# Fitting a nanobody to a ParE-like toxin

An isoleucine lies at the heart of this site, on a strand where greasy side chains mingle with glutamates. It belongs to a Clostridia protein with a ParE-like toxin domain, from a type II toxin-antitoxin system. The binder is a 123-residue nanobody. All the structures and changes in binding described here come from computation, not experiment.

Target sequence: MLEYKVSPRAEKYFKKIKDSALKNKFKNAIKEIRKNPYIGKPKKGNLKGILGYDFRYNNTVYEIAYEIIEINGEVVIIILAGTRENFYKELEKYINKL

Starting nanobody: QVQLVESGGGLAQAGGSLRLSCAASGRTSDIFAMAWFRQPPGKEREFVAAGIYISGIEYYADSVKGRFTISRDNAKNTVYLQMNSLKPEDTAVYYCAALVPDDDSSVPKPKYWGQGTQVTVSS

Backbone model:
């Protein structure tokens, strides 16, 4: 599996999850991304270079936004995670603060 | 298309500090990340640190974590490497690199390299 890093914003989101089954869904999603990071869908526009991976849990769609870079092999960079509702706006807001 | 120029290398005592700079010019809008690599004498080039533009994530080699800090000044298109608590094993030629995709679907990788700047740390 590829090496990965988690942004401070995504780390904060994961720590707030109290539902252990949902936490496991995110852990498994990250494992799938690390096995093959191209299972996510490319984003467009000012988010070019970012991929999104979504899954459903209890009638809610969740998404992980990430990017891949090549340094000493490919590394997965987990940018943001959350519910799909307003995810694009939250991702743009996070990136624009940087 | 992208030119990188390092500066700030030199001699330091063990425990000392140096600050490296890397000025980028040309088509800098395509850069996804800036990274520092180093080549110790007689060894292969190794990764030191990277700053990811989109996410703002800083990524460090274990050997420098806690001692080195990467930063940037977007207005000057310049990335810095603040090197503290220097050790003799930090002696190397330091290179900055711009990570850029080969095409729209490619993973960003080191494509443009600076000329390198020598850092020497004495006991």
């Amino acid at each position: 599996m590829l090496e990965y890093k988690v942004s401070p914003r995504a780390e904060k989101y994961f720590k707030k999850i109290k539902d252990s089954a949902l936490k496991n869904k995110f852990k498994n999603a990250i494992k799938e991304i690390r096995k093959n990071p191209y299972i996510g869908k490319p984003k467009k526009g000012n988010l070019k270079g970012i991929l999104g991976y979504d899954f459903r849990y209890n009638n809610t769609v969740y998404e992980i936004a990430y990017e891949i870079i090549e340094i000493n092999g490919e590394v997965v960079i987990i940018i943001l995670a959350g519910t799909r509702e307003n995810f694009y706006k939250e991702l743009e807001k996070y990136i624009n603060k940087l | 298309q992208v030119q990188l120029v390092e500066s700030g290398g030199g001699l330091a005592q063990a425990g000392g500090s140096l600050r490296l700079s890397c000025a980028a010019s040309g088509r800098t809008s395509d850069i996804f990340a800036m990274a520092w690599f180093r080549q110790p004498p007689g060894k292969e080039r190794e990764f030191v640190a990277a700053g990811i533009y989109i996410s703002g994530i800083e990524y460090y080699a274990d050997s420098v974590k806690g001692r080195f800090t990467i930063s940037r000044d977007n207005a000057k298109n310049t990335v810095y490497l603040q090197m503290n608590s220097l050790k003799p094993e930090d002696t190397a030629v330091y290179y900055c690199a711009a990570l850029v995709p080969d095409d729209d679907s490619s993973v960003p990788k080191p494509k443009y390299w600076g000329q390198g700047t020598q850092v020497t740390v004495s006991s």

Residues are numbered sequentially along each chain, without an antibody scheme. That isoleucine is the target's Ile69, and the nanobody's CDR3 loop runs alongside its strand. CDR2 covers a neighboring patch that includes target Ile77, Ile79 and Ile95, while CDR1 meets a target loop at Gly49. Each design is built on the best one so far, called the template.

1. S106R, in CDR3, leaves predicted binding about the same. Neither the serine nor the arginine keeps up a contact with the target, so the added length and positive charge apparently find no partner. The starting nanobody remains the template.

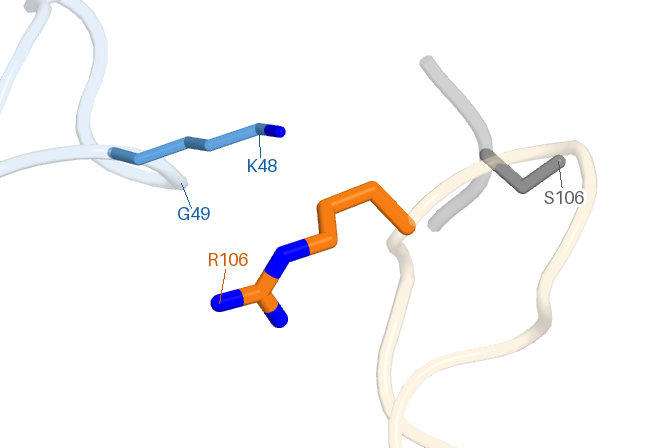
S106R near target Lys48 and Gly49, with the old side chain in gray, the new one in orange and target residues in blue. In every panel, a dashed line is a polar contact in that particular model; the discussion ignores those that don't recur across predictions.

2. I54M, in CDR2, makes little difference to predicted affinity. The isoleucine rests against target Ile50, Ile79 and Ile95, and methionine keeps Ile50 and Ile95 while giving up Ile79. One hydrophobic side chain seems able to stand in for another on this greasy patch. The mutation is not kept.

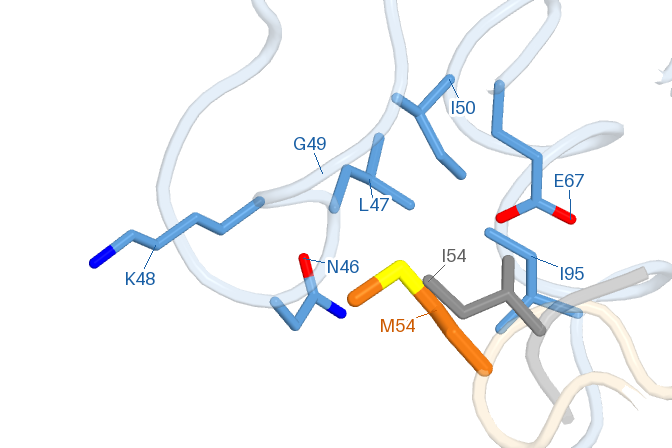
I54M with target Ile50, Ile95 and the stretch from Asn46 to Gly49.

3. With I57T, also in CDR2, the nanobody is predicted to bind about as well as before. Isoleucine touches target Val6, Ser7 and Ile77, whereas threonine touches Lys5 and Ile77. Threonine is smaller and more polar but shares isoleucine's branch near the backbone, which may be enough here. The template keeps Ile57.

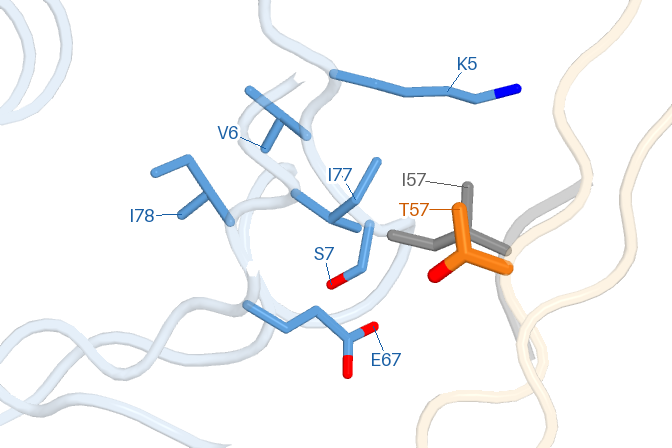
I57T beside target Lys5, Val6, Ser7 and Ile77.

4. I52R is neither favored nor disfavored by the calculation. This CDR2 position trades hydrophobic contact with target Ile69 for a salt bridge to target Glu67, and the nanobody shifts. Its Phe32 reaches target Glu67 and Ile69, and its Ser55 reaches Ile95, but its Ile54 and Ile57 lose some packing. The gains and losses may simply cancel, and the template stands.

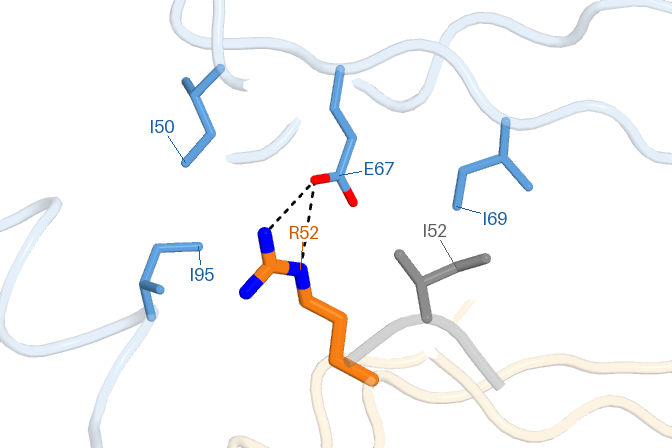
I52R with target Ile50, Glu67, Ile69 and Ile95.

5. P108L, in CDR3, makes predicted binding much stronger. The proline already has a backbone hydrogen bond with target Glu70. Leucine retains it, bonds to the backbone of target Ile68 as well, and lays its side chain against Ile69. Proline has no amide hydrogen to donate, so replacing it plausibly lets CDR3 pair more fully with the target strand. Nearby, nanobody Phe32 gains contact with target Lys48, and nanobody Pro101 with Lys48 and Gly49. This design becomes the template.

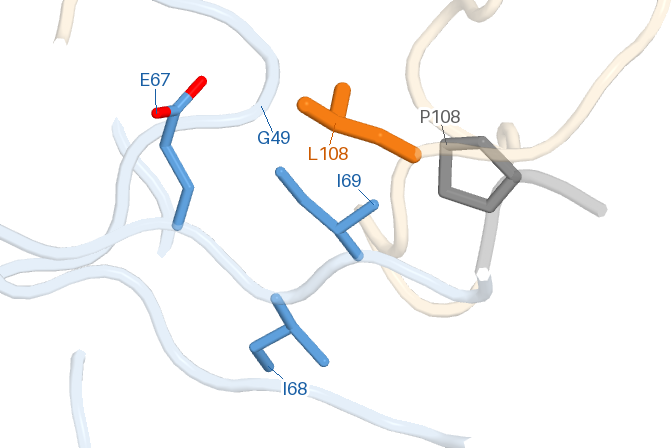
P108L alongside target Gly49, Glu67, Ile68 and Ile69.

6. V107I, one position earlier in CDR3, has no clear effect on predicted affinity. In the current template, valine lies against target Tyr38, Ile68, Ile69 and Glu70. Isoleucine holds on to the strand residues but loses Tyr38, so its extra carbon appears to add nothing useful. Valine stays.

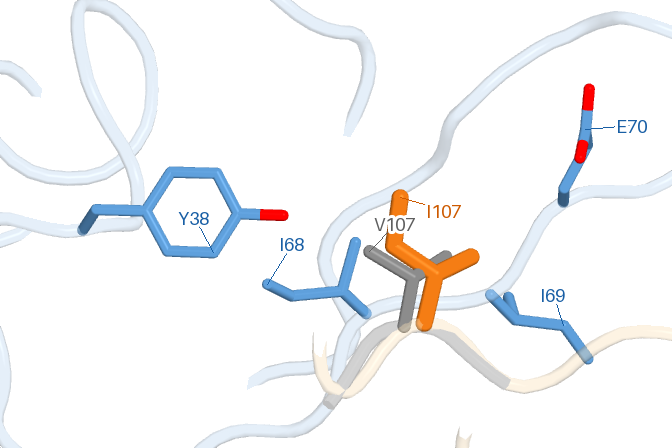
V107I with target Tyr38, Ile68, Ile69 and Glu70.

7. After S105T, predicted binding is essentially unchanged. Serine and threonine each only graze target Tyr38, which suggests that this CDR3 position is too peripheral for an added methyl group to matter. The mutation is dropped.

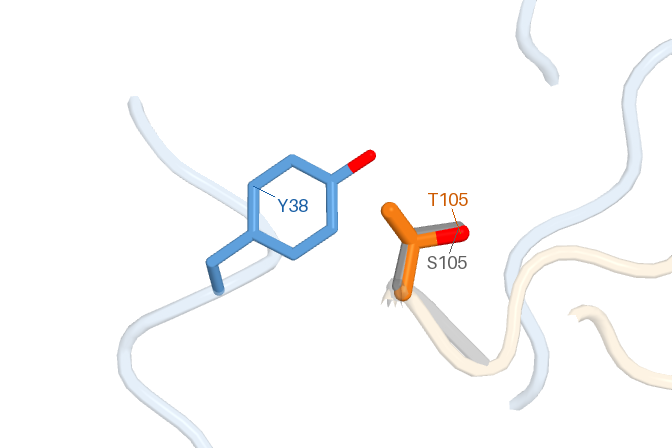
S105T near target Tyr38.

8. L108F is predicted to bind worse. Phenylalanine preserves leucine's backbone hydrogen bonds to target Ile68 and Glu70 and its contact with Ile69, and also reaches Gly49 and Glu67. Nanobody Ser106 picks up target Leu51, but nanobody Phe32 loses target Lys48, and Pro101 comes away from Lys48 and Gly49. The bulky ring may be making room for itself at its neighbors' expense. The template retains leucine.

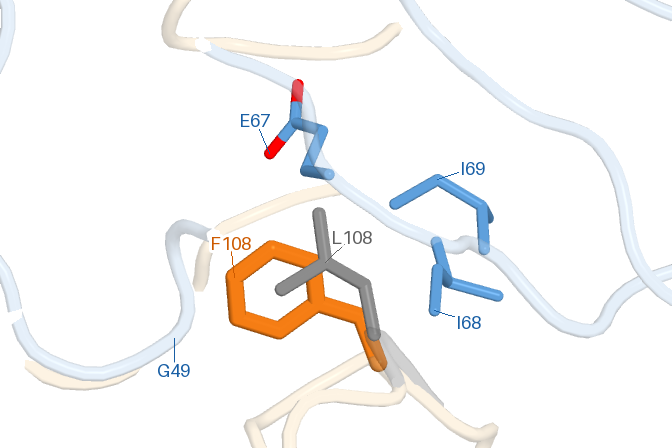
L108F alongside target Gly49, Glu67, Ile68 and Ile69.

9. With P110D, late in CDR3, predicted affinity decreases. Both residues merely brush target Glu70, and contacts elsewhere actually grow: nanobody Phe37 and Leu99 meet target Ile71, and the backbone of nanobody Ile54 bonds to target Tyr94. These contacts do not explain the decline. An acid near a glutamate, or the loss of proline's rigidity, could be responsible. Proline stays.

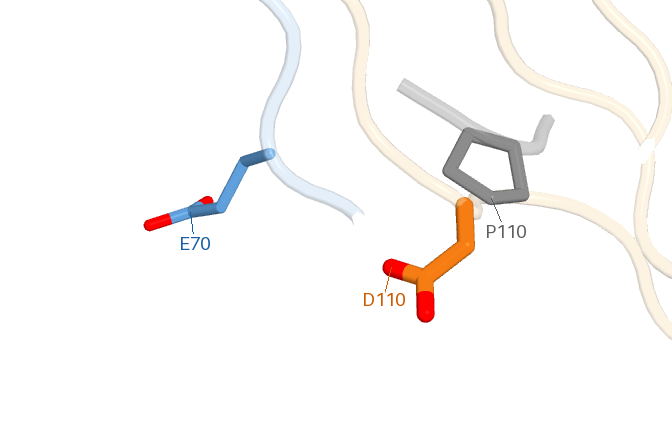
P110D near target Glu70.

10. I52Q/S106V, spanning CDR2 and CDR3, is strongly disfavored by the calculation. Gln52 keeps isoleucine's contact with target Ile69, adds Ile78 and hydrogen-bonds to Glu67. Val106 presses on target Tyr38, Pro42 and Leu51, where serine only skims the surface. Target Ile71 meanwhile exchanges nanobody Tyr59 for Leu99. Nothing here clearly accounts for so large a drop, and neither mutation can be blamed alone. Both are discarded.

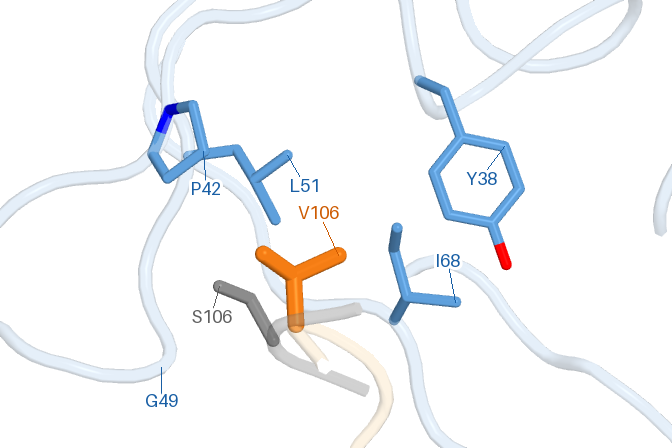
S106V among target Tyr38, Pro42, Gly49, Leu51 and Ile68.

11. For F32T/L99P, predicted binding is far weaker. In the template, Phe32 of CDR1 leans on target Lys48, and Leu99 of CDR3 lightly touches target Ile69 and Glu70. The mutant cannot be placed reliably on the target, so its contacts are unknown. Proline might distort the base of CDR3, or the aromatic ring might be missed, but the effects cannot be separated. The template is unchanged.

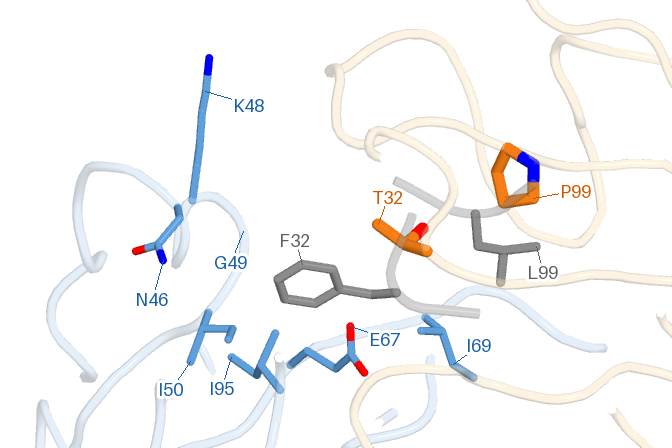
F32T/L99P with target Lys48, Gly49, Ile50, Glu67 and Ile69.

12. I52D/D102N comes out about level with the template in predicted affinity. Asp52 still touches target Ile69, though it brings a negative charge close to Glu67. In CDR3, position 102 makes only glancing contact with target Lys48, as either aspartate or asparagine. Elsewhere, nanobody Ser55 and Leu99 gain contacts while its Ile54 and Tyr59 lose some. Any repulsion seems to be small or offset, and neither mutation is kept.

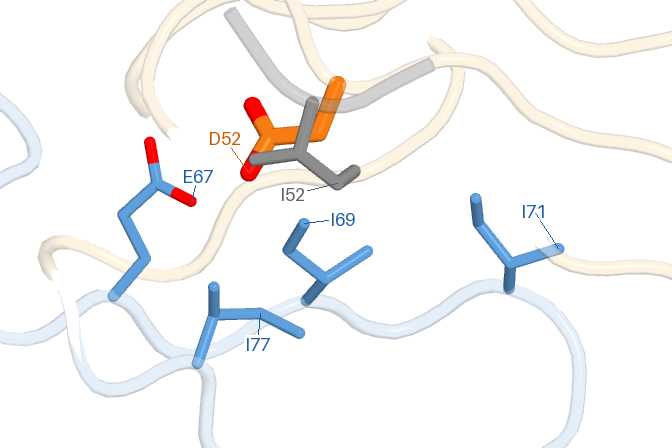
I52D with target Glu67, Ile69, Ile71 and Ile77.

13. L99Y/L108I, a pair within CDR3, is predicted to bind better. Where Leu99 hardly reaches the target strand, tyrosine settles against Ile69 and Ile71 and hydrogen-bonds to the backbone of Glu70. Nanobody Ile108 preserves leucine's backbone pairing and its contact with target Ile69, and adds Gly49. Nanobody Ser55 and Ser106 also gain packing, while Phe32 leaves target Lys48 and Ile54 leaves target Ile50. A ring tipped with a hydroxyl looks well suited to a greasy strand with an accessible backbone, although the credit belongs to the pair. Both mutations enter the template.

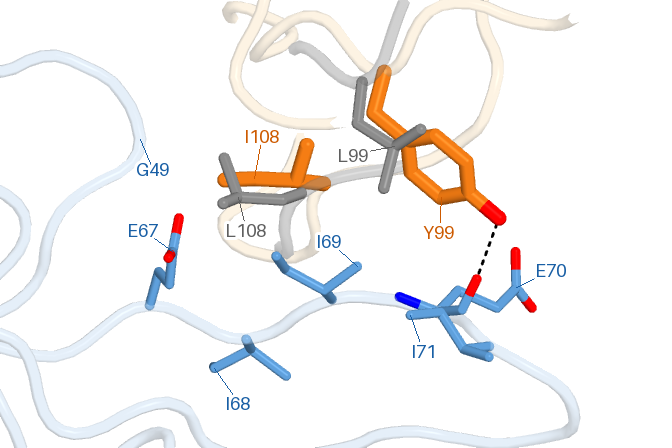
L99Y/L108I with target Gly49 and the stretch from Glu67 to Ile71.

14. With Y59I/P110N, predicted affinity decreases sharply. Tyr59 in CDR2 spans target Lys5, Ile71 and Val75, but isoleucine reaches only Lys5. In CDR3, Asn110 loses proline's faint contact with target Glu70. Nanobody Ala50 gains target Ile71, yet Tyr99 loses its hydrogen bond and Val107 parts from target Glu74. Reduced aromatic coverage and a looser CDR3 are both plausible causes. Neither mutation goes forward.

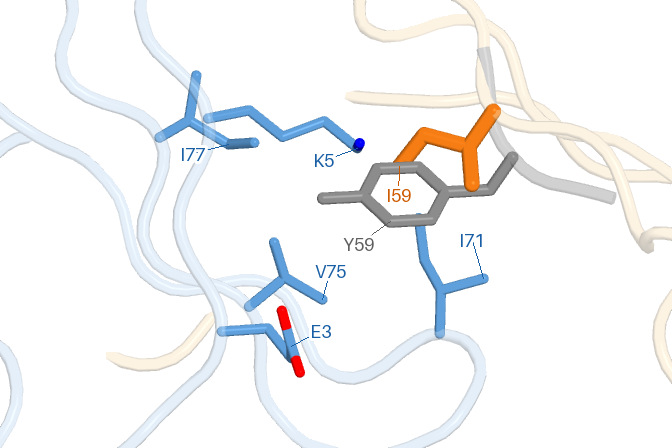
Y59I among target Glu3, Lys5, Ile71, Val75 and Ile77.

15. F32R, in CDR1, is favored by the calculation. In this template, phenylalanine sits against target Gly49 and Ile50. Arginine instead hydrogen-bonds to the backbone of target Asn46 and Lys48 and rests against Leu98. Its long side chain ends in hydrogen-bond donors, which probably suit the loop's exposed carbonyls better than a nonpolar ring does. This design is the new template.

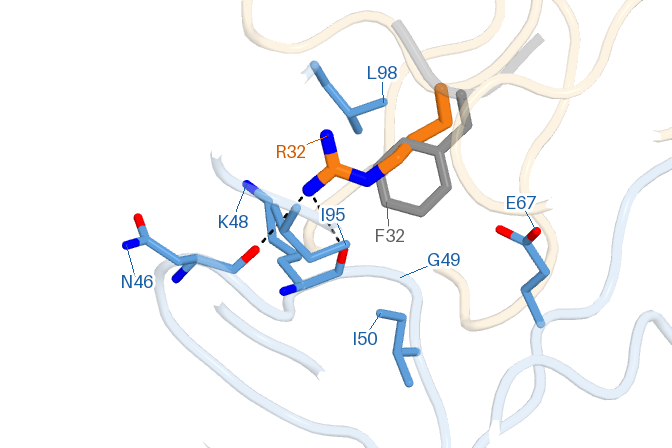
F32R with target Asn46, Lys48, Gly49, Ile50 and Leu98.

16. R32T/I57D is predicted to bind much worse. Threonine loses arginine's hydrogen bonds and its contact with target Leu98, and only skirts Glu67 and Ile69. Asp57 stays against target Lys5 but gives up Ile77. Although CDR3 gains some packing, nanobody Ile52 also loses target Ile77, and Ile54 loses target Ile79 and Ile95. A shorter reach in CDR1 and a charge beside the hydrophobic patch could each contribute. The template keeps Arg32 and Ile57.

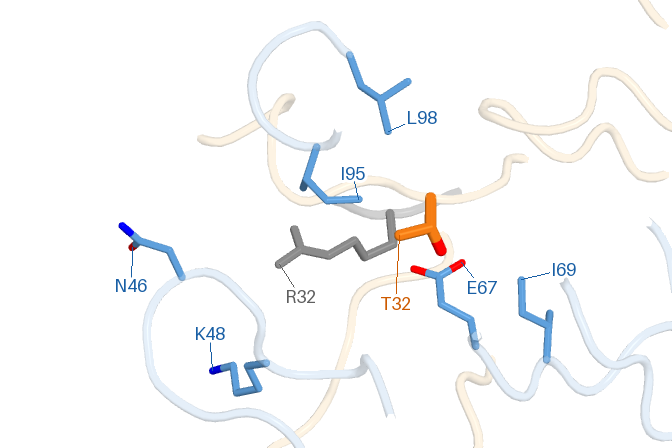
R32T with target Asn46, Lys48, Glu67, Ile69 and Leu98.

17. S55E, in CDR2, leaves predicted affinity roughly where it is. Serine contacts target Ser7, while glutamate only brushes Pro8, Tyr94 and Leu98. Nanobody Arg32 loses its bond to target Asn46, Ile54 swaps target Ile95 for Ser7, and CDR3 gains contact with target Glu67 and Glu70. The exchange appears to be even, and the mutation is not adopted.

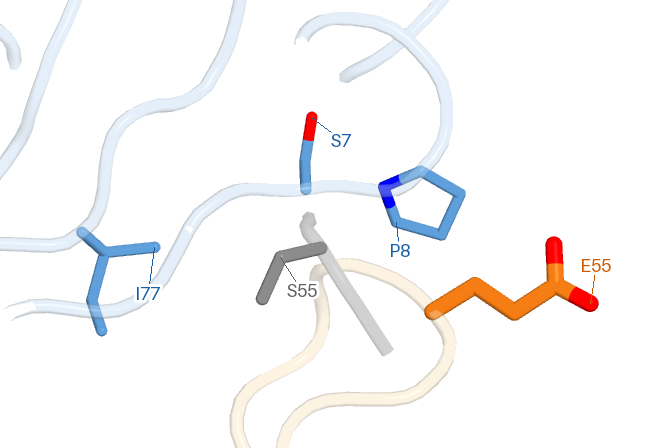
S55E near target Ser7, Pro8 and Ile77.

The best overall is design 15, which carries F32R/L99Y/P108I relative to the start. It is predicted to bind far better than the starting nanobody, and its interface is modelled with confidence.

Final nanobody: QVQLVESGGGLAQAGGSLRLSCAASGRTSDIRAMAWFRQPPGKEREFVAAGIYISGIEYYADSVKGRFTISRDNAKNTVYLQMNSLKPEDTAVYYCAAYVPDDDSSVIKPKYWGQGTQVTVSS

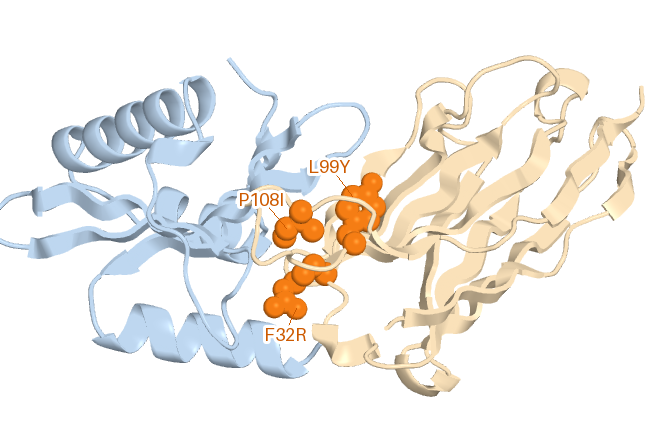
The final complex, with the target in pale blue, the nanobody in pale orange and the F32R/L99Y/P108I side chains as orange spheres.

What does this target want from a binder? The predictions first favor a CDR3 that pairs with the target backbone at Ile68 and Glu70 while covering Ile69. At nanobody position 108, that means a free backbone amide and a medium-sized aliphatic side chain, leucine or isoleucine. Tyrosine at 99, favored together with Ile108, adds packing and a hydrogen bond along the same strand, and the nanobody's Ser106 and Val107 extend the contact to target Tyr38.

At the target loop around Lys48, the predictions favor a long hydrogen-bond donor, arginine, at nanobody position 32. In the final model it is accompanied by packing from nanobody Pro101 and a salt bridge from Asp103. CDR2 covers the target's hydrophobic patch with Ile52, Ile54, Ile57 and Tyr59, though some substitutions at 52, 54 and 57 are tolerated, and a new salt bridge from 52 brings no predicted gain.

The predictions argue against proline or phenylalanine at nanobody position 108 and aspartate at 110. They also strongly disfavor I52Q/S106V, F32T/L99P, Y59I/P110N and R32T/I57D, each judged only as a pair. The cautious choice is therefore to keep the nanobody's Tyr59 and Pro110, and to preserve its hydrogen bonds to the target backbone at both the strand and the loop.